# Fitting a nanobody to a helix-turn-helix protein

The target is a helix-turn-helix protein from Oxalobacteraceae, or possibly one domain of it: MNAEHSIPSTHTTELARLVNCLDELAFAALAGVKLTTLEAWRKRGEGPEYVLLGRSYLYPIAAVQAYIDRRVRKRTSIRAKDQLL

The starting binder is a nanobody (VHH): EVQLVESGGGLVQPGGSLRLSCAASGSIENVIFMAWYRQAPGKGRELVAGIFSDGFTLYADSVKGRFTISRDNAKNTLYLQMNSLRPEDTAVYYCAFAEYDEDDNDVDNYWGQGTLVTVSS

Here is the predicted structure of the unmutated complex.
Amino acid sequence: MNAEHSIPSTHTTELARLVNCLDELAFAALAGVKLTTLEAWRKRGEGPEYVLLGRSYLYPIAAVQAYIDRRVRKRTSIRAKDQLL
Amino acid sequence: EVQLVESGGGLVQPGGSLRLSCAASGSIENVIFMAWYRQAPGKGRELVAGIFSDGFTLYADSVKGRFTISRDNAKNTLYLQMNSLRPEDTAVYYCAFAEYDEDDNDVDNYWGQGTLVTVSS
């Protein structure tokens, strides 16, 4: 596996948990988005606050929680297929 | 083909309890995240609780201390124990599984059809 092409490893995920963070694979799963979408969010300053530690993007769990809470309150756009009413 | 089937919804009085279940029919090899979402009438879908494959859990602030997410790793079955239910918990509850697709290097999401929970006095 070529780590430079951003395939998260089990090791990276475990290290992120040790510092109370989600790695990008874990956050992409939670957000229901592709990894490339998450990269685009970072470039536009969208999504939760994060830190770059070496070559790894880490999302502090507190930042993820705050982001979730803001999206619920703002009624941010949910894809049309996810809005049943 | 993978299908998720929710069960355990129903009508309950405020302060009551319900236990939701979500079972996958079919094979999902690399599940990394399982979660419950809910959608109340006229509102957007919101995360209720999620559990990662390493056992780490997240909860919406509105349900912390009242709801407990859990899973049966051997059967890819997801549960939500809902205690101290309130009228604002009334919604259709959906389960979702996220699979890491190694071939595409991406996440695939599977959704259930939903189960209605009504909390009314």
């Amino acid at each position: 596996m070529n780590a430079e092409h951003s395939i998260p490893s089990t090791h990276t995920t475990e290290l992120a948990r040790l510092v109370n963070c989600l790695d990008e694979l874990a956050f992409a799963a939670l957000a229901g988005v592709k990894l490339t979408t998450l990269e685009a969010w970072r470039k536009r300053g969208e999504g939760p606050e994060y830190v770059l530690l070496g070559r790894s993007y880490l999302y502090p769990i507190a930042a993820v929680q705050a982001y979730i809470d803001r999206r619920v309150r703002k009624r941010t756009s949910i894809r049309a297929k996810d809005q049943l009413l | 083909e993978v299908q998720l089937v929710e069960s355990g919804g129903g009508l309950v009085q405020p302060g009551g309890s319900l236990r939701l279940s979500c079972a996958a029919s079919g094979s999902i090899e690399n599940v990394i995240f399982m979660a419950w979402y809910r959608q109340a009438p006229g509102k957007g879908r919101e995360l209720v609780a999620g559990i990662f494959s390493d056992g780490f859990t997240l909860y919406a602030d509105s349900v912390k201390g009242r709801f407990t997410i859990s899973r049966d790793n051997a059967k890819n079955t997801l549960y939500l124990q809902m205690n101290s239910l309130r009228p604002e918990d009334t919604a259709v509850y959906y389960c979702a599984f996220a699979e890491y697709d190694e071939d595409d290097n991406d996440v695939d999401n599977y959704w259930g059809q939903g189960t209605l929970v009504t909390v009314s006095s």

The site centers on a helical stretch of the target that presents Leu25, Ala26, Ala29 and Leu30. The nanobody covers this nonpolar patch with Ile32 and Phe33 from CDR1, Phe52 from CDR2, and several residues from CDR3. On one side, CDR2 reaches the target's Arg17 and Ile61. On another, CDR3 meets a target loop containing Gly32 and Lys34.

All the structures and binding changes here are a computational model's predictions, not observations. Residues are numbered sequentially along each chain, without an antibody numbering scheme. In each round, a script mutates the best nanobody so far, called the parent sequence, and the variant is compared with that parent.

## CDR3 and CDR2 around the central helix

Round 1 makes two CDR3 mutations, A98S/D106P. Ala98 rests against the target's Ala29, and Asp106 against its Lys34. The pair is predicted to diminish binding and is dropped. The model cannot place this variant with confidence. Serine adds polarity at a nonpolar contact and proline restricts the backbone, so either could be responsible.

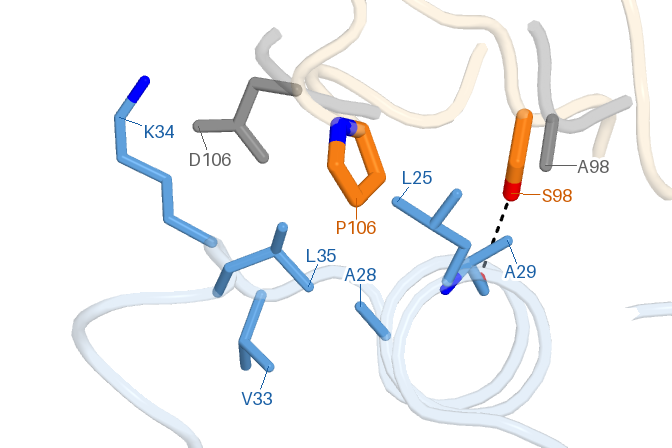
A98S/D106P near target Ala29, Lys34 and Leu35, with old side chains in gray, new ones in orange and target residues in blue. Each close-up shows one of several predicted models, with close polar atoms joined by dashes; some don't hold up in repeat predictions, and the text doesn't count them.

Round 2 tries E99F, at a CDR3 glutamate with no consistent target contact. The variant is expected to be a stronger binder and becomes the parent sequence. Phe99 has no consistent contact either, so the interface does not explain the gain. An effect on the loop's own shape is one possibility.

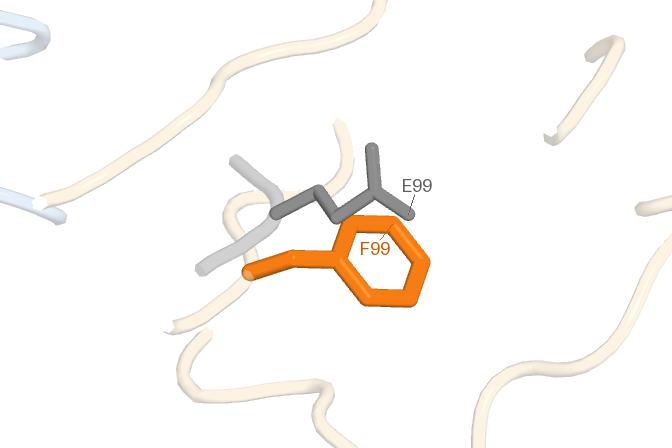
E99F, with no target residue near enough to draw.

Round 3 combines D54H/Y100I. In CDR2, Asp54 forms a salt bridge with the target's Arg17, while Tyr100 in CDR3 lies against target Leu25. This variant is predicted to bind far more weakly and is discarded. No reliable pose emerges. Losing the negative charge opposite arginine is a plausible cause, though the two mutations cannot be separated here.

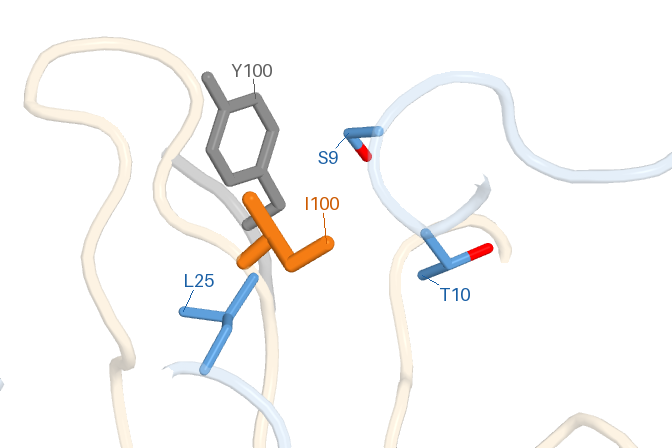
Y100I alongside target Ser9, Thr10 and Leu25.

Round 4 introduces F56L in CDR2, where phenylalanine touches the target's Arg17 and Ile61. The mutation is predicted to boost binding and is kept. Leu56 touches the same two residues, so the advantage may lie in fit: a smaller, flexible hydrophobic group could settle beside the arginine more easily than a rigid ring.

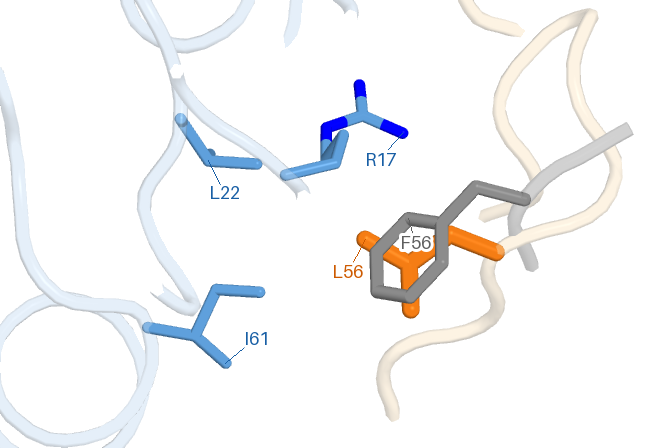
F56L among target Arg17, Leu22 and Ile61.

## The target's Ala29 and its surroundings

Round 5 brings V31L/N109H. Val31 in CDR1 makes no lasting target contact, and Asn109 in CDR3 only grazes the target's Ala29, Gly32 and Val33. The result is a better predicted binder, and both mutations join the parent sequence.

Leu31 still has no lasting contact, but His109 hydrogen-bonds to the backbone of target Ala29 and lies against Gly32 and Val33. Meanwhile, the nanobody's Val107 loses touch with target Ala28. Histidine's flat, polar ring seems suited to exposed backbone, although neither mutation is tested alone.

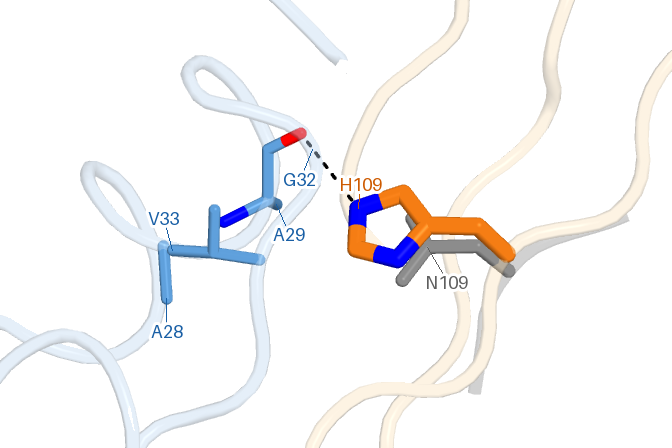
N109H beside target Ala28, Ala29, Gly32 and Val33.

Round 6 tests Y100L/V107D in CDR3. Tyr100 now touches the target's Pro8 as well as Leu25. Val107 covers target Leu25 and Ala29, and its backbone hydrogen-bonds to Lys34. The variant is expected to be a much weaker binder and is set aside. Its pose is uncertain. Burying aspartate against nonpolar residues would be costly, but Leu100 may contribute too.

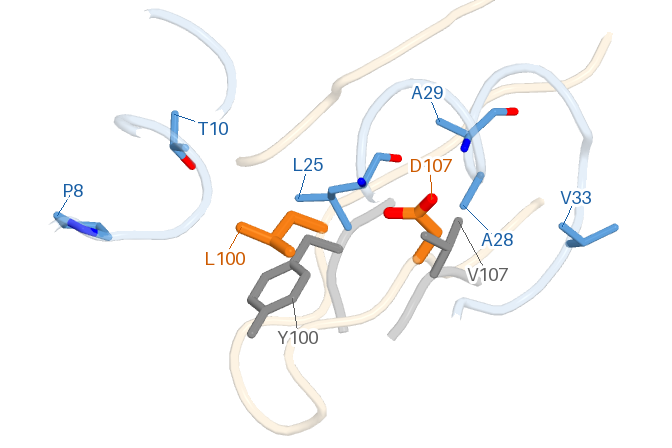
Y100L/V107D near target Pro8, Leu25, Ala28 and Ala29.

Round 7 restores two starting residues with L56F/H109N. In the current parent, Leu56 touches target Arg17, and His109 holds its contacts with target Ala29, Gly32 and Val33. The combination is predicted to bind more weakly, so the parent stays.

Phe56 reaches the target's Arg17, Leu22 and Ile61, and Val107 regains target Ala28. However, Asn109 only brushes its neighbors, and the nanobody's Asp108 loses a salt bridge to target Lys34. The lost polar bonds may matter, as may the ring that leucine outperformed in round 4.

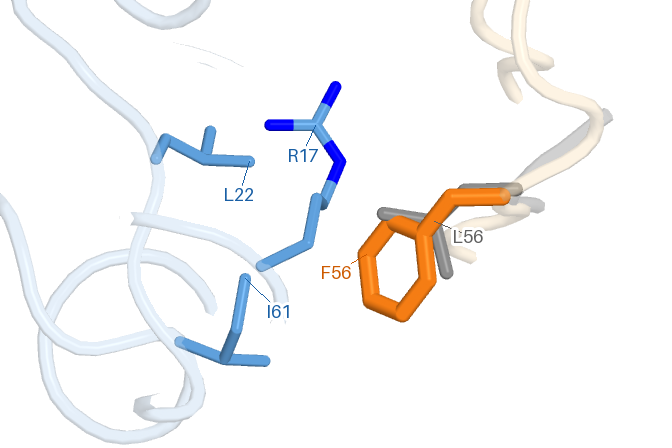
L56F with target Arg17, Leu22 and Ile61.

Round 8 makes A98L, enlarging the CDR3 alanine that faces target Ala29. This is predicted to diminish binding sharply and is not kept. The model finds no convincing placement. Two alanines let the chains approach closely, and leucine probably does not fit between them.

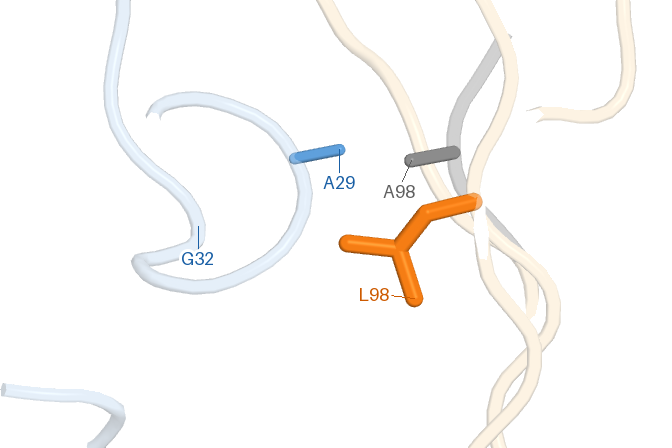
A98L next to target Ala29 and Gly32.

Round 9 pairs Y100L/V107F, replacing the tyrosine on target Pro8 and Leu25 and the valine on Leu25, Ala29 and Lys34. The variant is a far poorer predicted binder and is dropped.

The pose shifts. Phe107 covers target Leu25, Ala28 and Ala29 but lacks the backbone bond to Lys34, and Leu100 hardly reaches Leu25. The nanobody's Ile32 and Ala98 come off Leu25 and Ala29, respectively. Its Asp106 trades a bond to the backbone of target Leu35 for a salt bridge with Lys34. The larger ring may wedge the surfaces apart, though Leu100 remains a suspect.

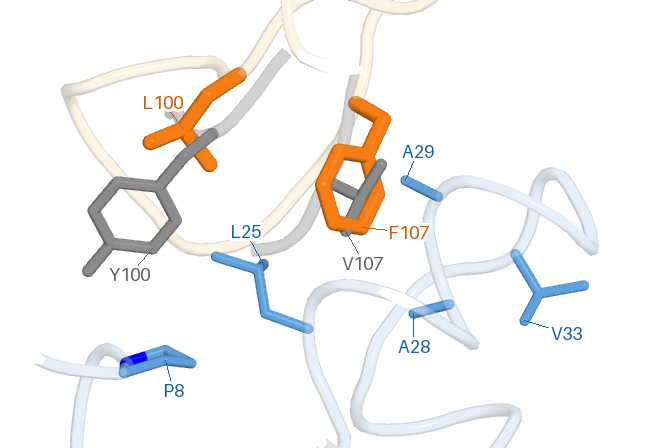
Y100L/V107F around target Pro8, Leu25, Ala28 and Ala29.

## CDR2 between the target's Arg17 and Gln65

Round 10 tries Y59R, at a CDR2 tyrosine whose backbone hydrogen-bonds to target Gln65. Predicted binding is essentially unchanged, and the parent stays. Arg59 makes the same bond, as one might expect of a contact that does not use the side chain.

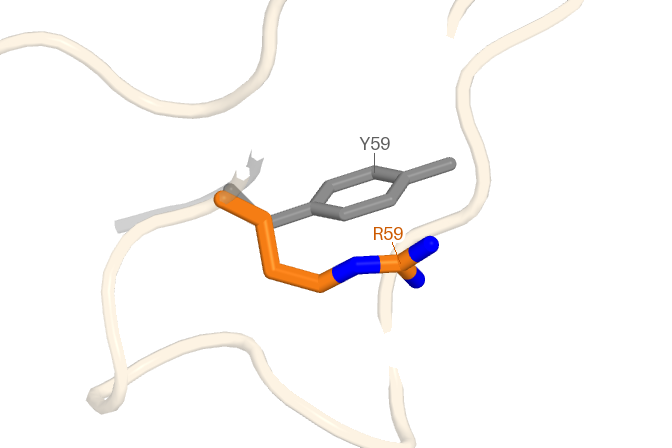
Y59R, with no target residue within drawing range.

Round 11 applies D54F to the aspartate paired with target Arg17. The variant is predicted to bind much more weakly and is discarded. Phe54 lies against the target's Thr13 and Arg17 but cannot form a salt bridge. The nanobody's Leu47 and Phe52 also lose target Leu30, although Leu58 gains it, and Glu46 loses target Val72. Together with round 3, this suggests that the charge pair helps seat this whole side of the nanobody.

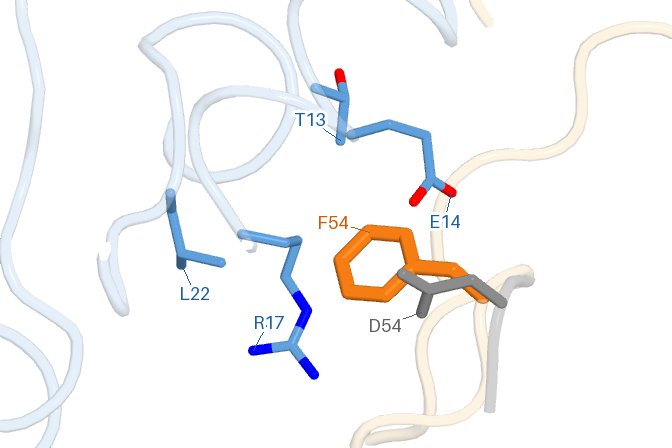
D54F near target Thr13, Glu14, Arg17 and Leu22.

Round 12 makes Y59F, removing the hydroxyl from the residue whose backbone meets target Gln65. The variant is expected to bind about as well as the parent and is not adopted. The backbone bond survives again, suggesting that this side chain matters little to the interface.

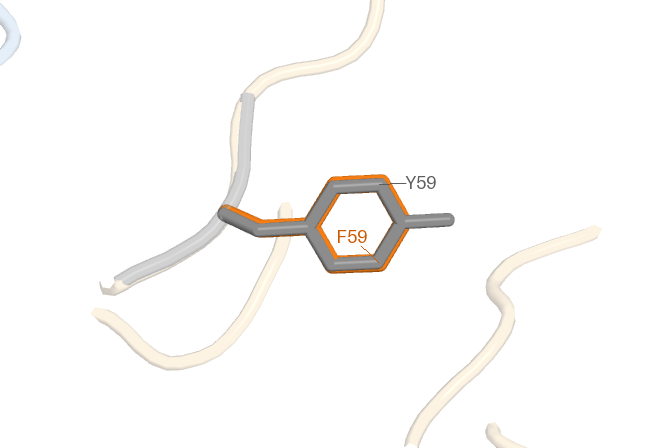
Y59F, with no target residue close enough to appear.

## CDR3 from the target's Pro8 to Leu35

Round 13 combines Y100Q/H109S, replacing the tyrosine on target Pro8 and Leu25 and the histidine on Ala29, Gly32 and Val33. Predicted binding stays about level, so the parent is retained.

Gln100 keeps Leu25, while Ser109 has no consistent contact. Elsewhere, the nanobody's Leu56 gains target Ile61 and Val107 gains target Ala28, which may compensate. The histidine's hydrogen bond appears dispensable, at least in this combination.

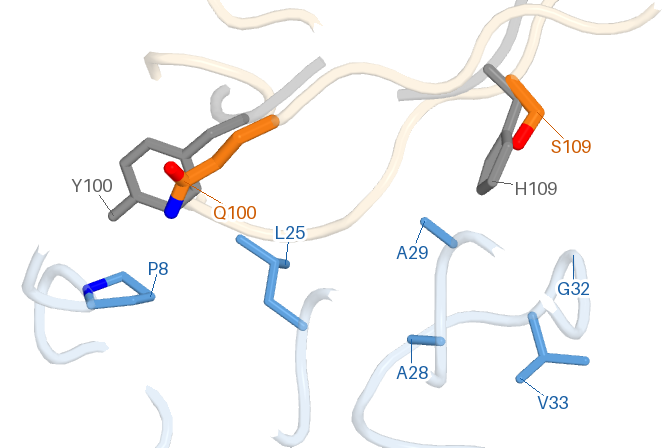
Y100Q/H109S with target Pro8, Leu25, Ala29, Gly32 and Val33.

Round 14 changes that same tyrosine, on target Pro8 and Leu25, with Y100R alone. The variant is a comparable predicted binder and is not carried forward. Arg100 keeps Leu25 but loses Pro8, and Leu56 again picks up target Ile61. The carbon chains of arginine and glutamine can probably stand in for the ring against Leu25.

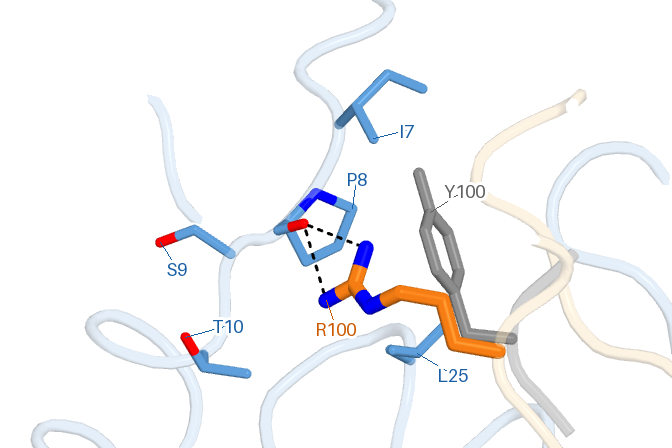
Y100R beside target Ile7, Pro8, Ser9, Thr10 and Leu25.

Round 15 tests N105E, at a CDR3 asparagine that just skims target Leu35. It is predicted to leave binding much the same, and the parent stands. Glu105 is equally peripheral, which may explain why the added charge matters so little. The nanobody's Glu46 loses target Val72 without evident cost.

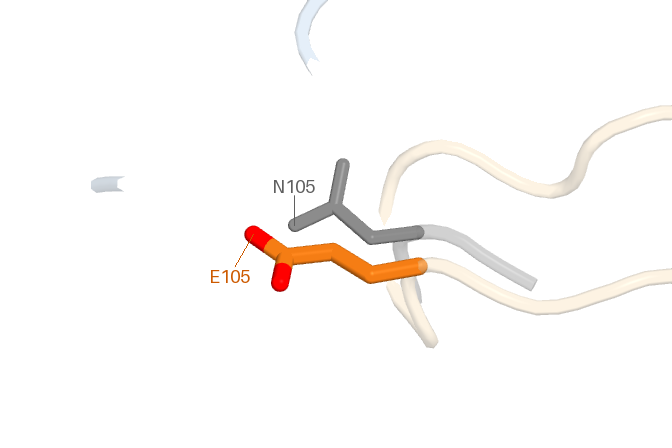
N105E, with no target residue near enough to show.

Round 16 moves one position along with D106M. Asp106 lies against the target's Lys34 and Leu35 and hydrogen-bonds to the backbone of Leu35. The variant is expected to be a far weaker binder and is dropped.

Met106 retains only the contact with Lys34. Its neighbors also let go: Val107 loses its backbone bond to Lys34, Asp108 loses its salt bridge to the same lysine, and His109 loses target Val33. The aspartate probably anchors this stretch of CDR3, which would also fit round 1.

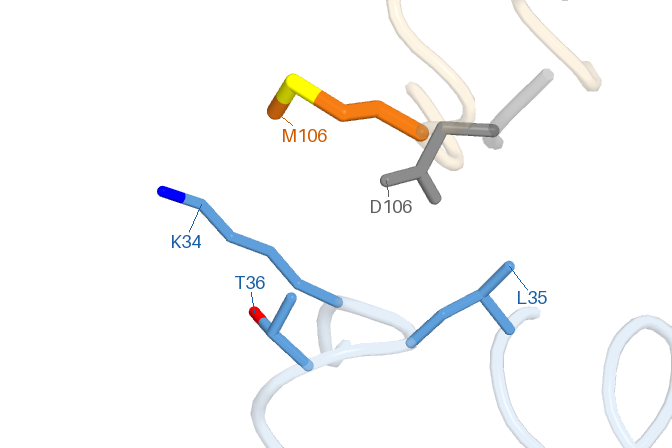
D106M against target Lys34, Leu35 and Thr36.

## The hydrophobic residues of CDR2

Round 17 tries L56F by itself, replacing the leucine against target Arg17. The mutation is predicted to diminish binding, so leucine stays. Phe56 adds target Ile61, Glu102 gains target Ile7 and Val107 gains target Leu35, while His109 loses target Val33. The extra contacts do not explain the result, but it agrees with round 4 and means that Phe56 alone could account for the decline in round 7.

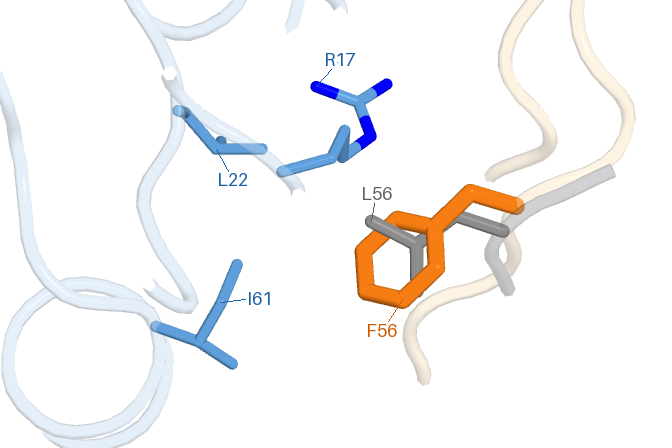
L56F shown with target Arg17, Leu22 and Ile61.

Round 18 makes L58S. Leu58 only lightly touches the target's Leu30, Ile61, Val64 and Gln65. The variant is a much poorer predicted binder and is set aside. Ser58 just grazes Leu30. Elsewhere, Glu46 loses target Val72, and Val107 gains target Ala28 and Leu35. Despite its light contacts, leucine probably fills a largely nonpolar hollow that the small, polar serine leaves open.

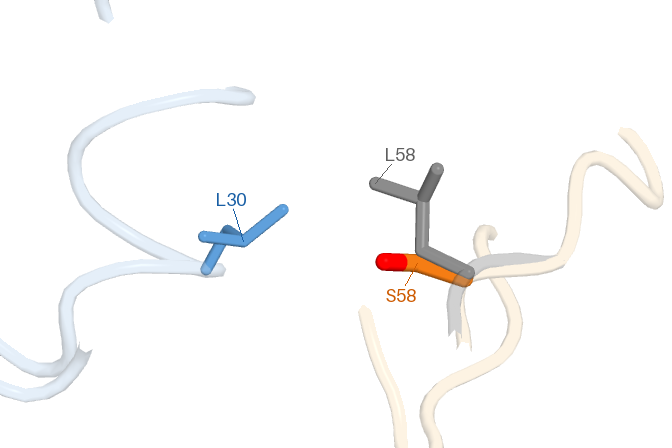
L58S near target Leu30, with the old binder overlaid on the new pose.

Round 19 combines F52I/L58Y. Phe52 spans the target's Leu22, Ala26 and Leu30, and Leu58 sits loosely beside Leu30, Ile61, Val64 and Gln65. The pair is predicted to bind far more weakly and is not kept. No dependable pose results. Isoleucine may cover too little of the helix, tyrosine may crowd the hollow, or both.

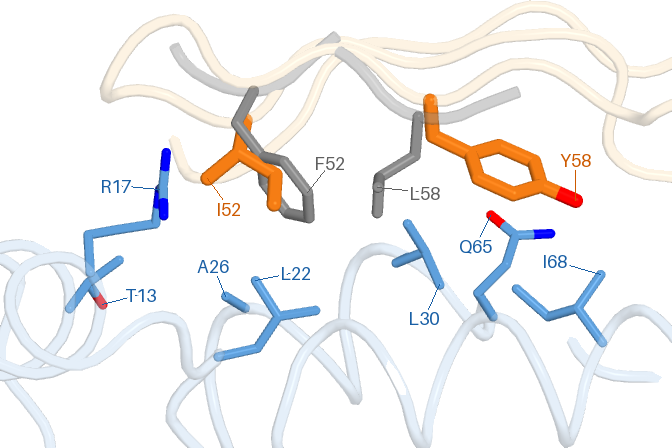
F52I/L58Y among target Leu22, Ala26, Leu30, Gln65 and Ile68.

## What this surface asks of a binder

The best design comes from round 5. It carries V31L/F56L/E99F/N109H and is predicted to bind far more tightly than the starting nanobody.

Its sequence is: EVQLVESGGGLVQPGGSLRLSCAASGSIENLIFMAWYRQAPGKGRELVAGIFSDGLTLYADSVKGRFTISRDNAKNTLYLQMNSLRPEDTAVYYCAFAFYDEDDNDVDHYWGQGTLVTVSS

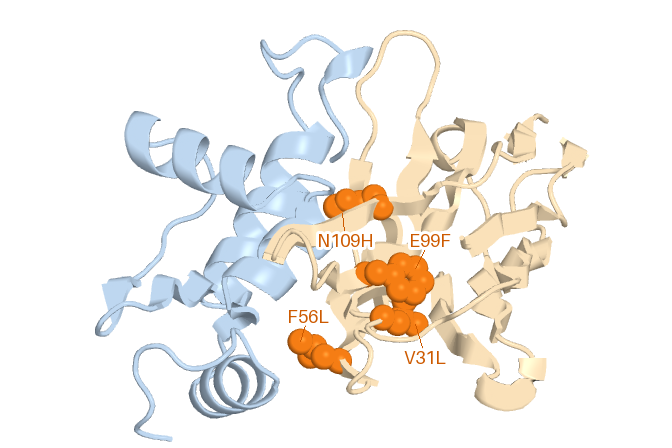
The final complex, with the target in pale blue, the binder in pale orange and side chains that differ from the start as orange spheres.

The predictions favor close, nonpolar coverage of the target's Leu25, Ala26, Ala29 and Leu30. The nanobody supplies it through Ile32, Phe33, Leu47, Phe52, Ala98 and Val107, though the first three are never mutated. Position 98 appears to need a very small side chain, position 58 a medium hydrophobic one, and position 56 does better with leucine than phenylalanine.

Around that core, the predictions favor two aspartates on the binder: Asp54 opposite target Arg17, and Asp106 at the backbone of target Leu35, with Val107 and Asp108 holding Lys34 nearby. Phe99 helps without an evident contact, while Leu31 and His109 are supported only as a pair. Binder positions 59 and 105 tolerate the changes tried, and position 100 accepts a long polar side chain.

The changes to avoid, by these predictions, are hydrophobic replacements for either aspartate, extra bulk at 98 and a small polar residue at 58. Charge or bulk at 107, leucine or isoleucine at 100, and losing the ring at 52 also look risky, although each is seen only alongside another mutation.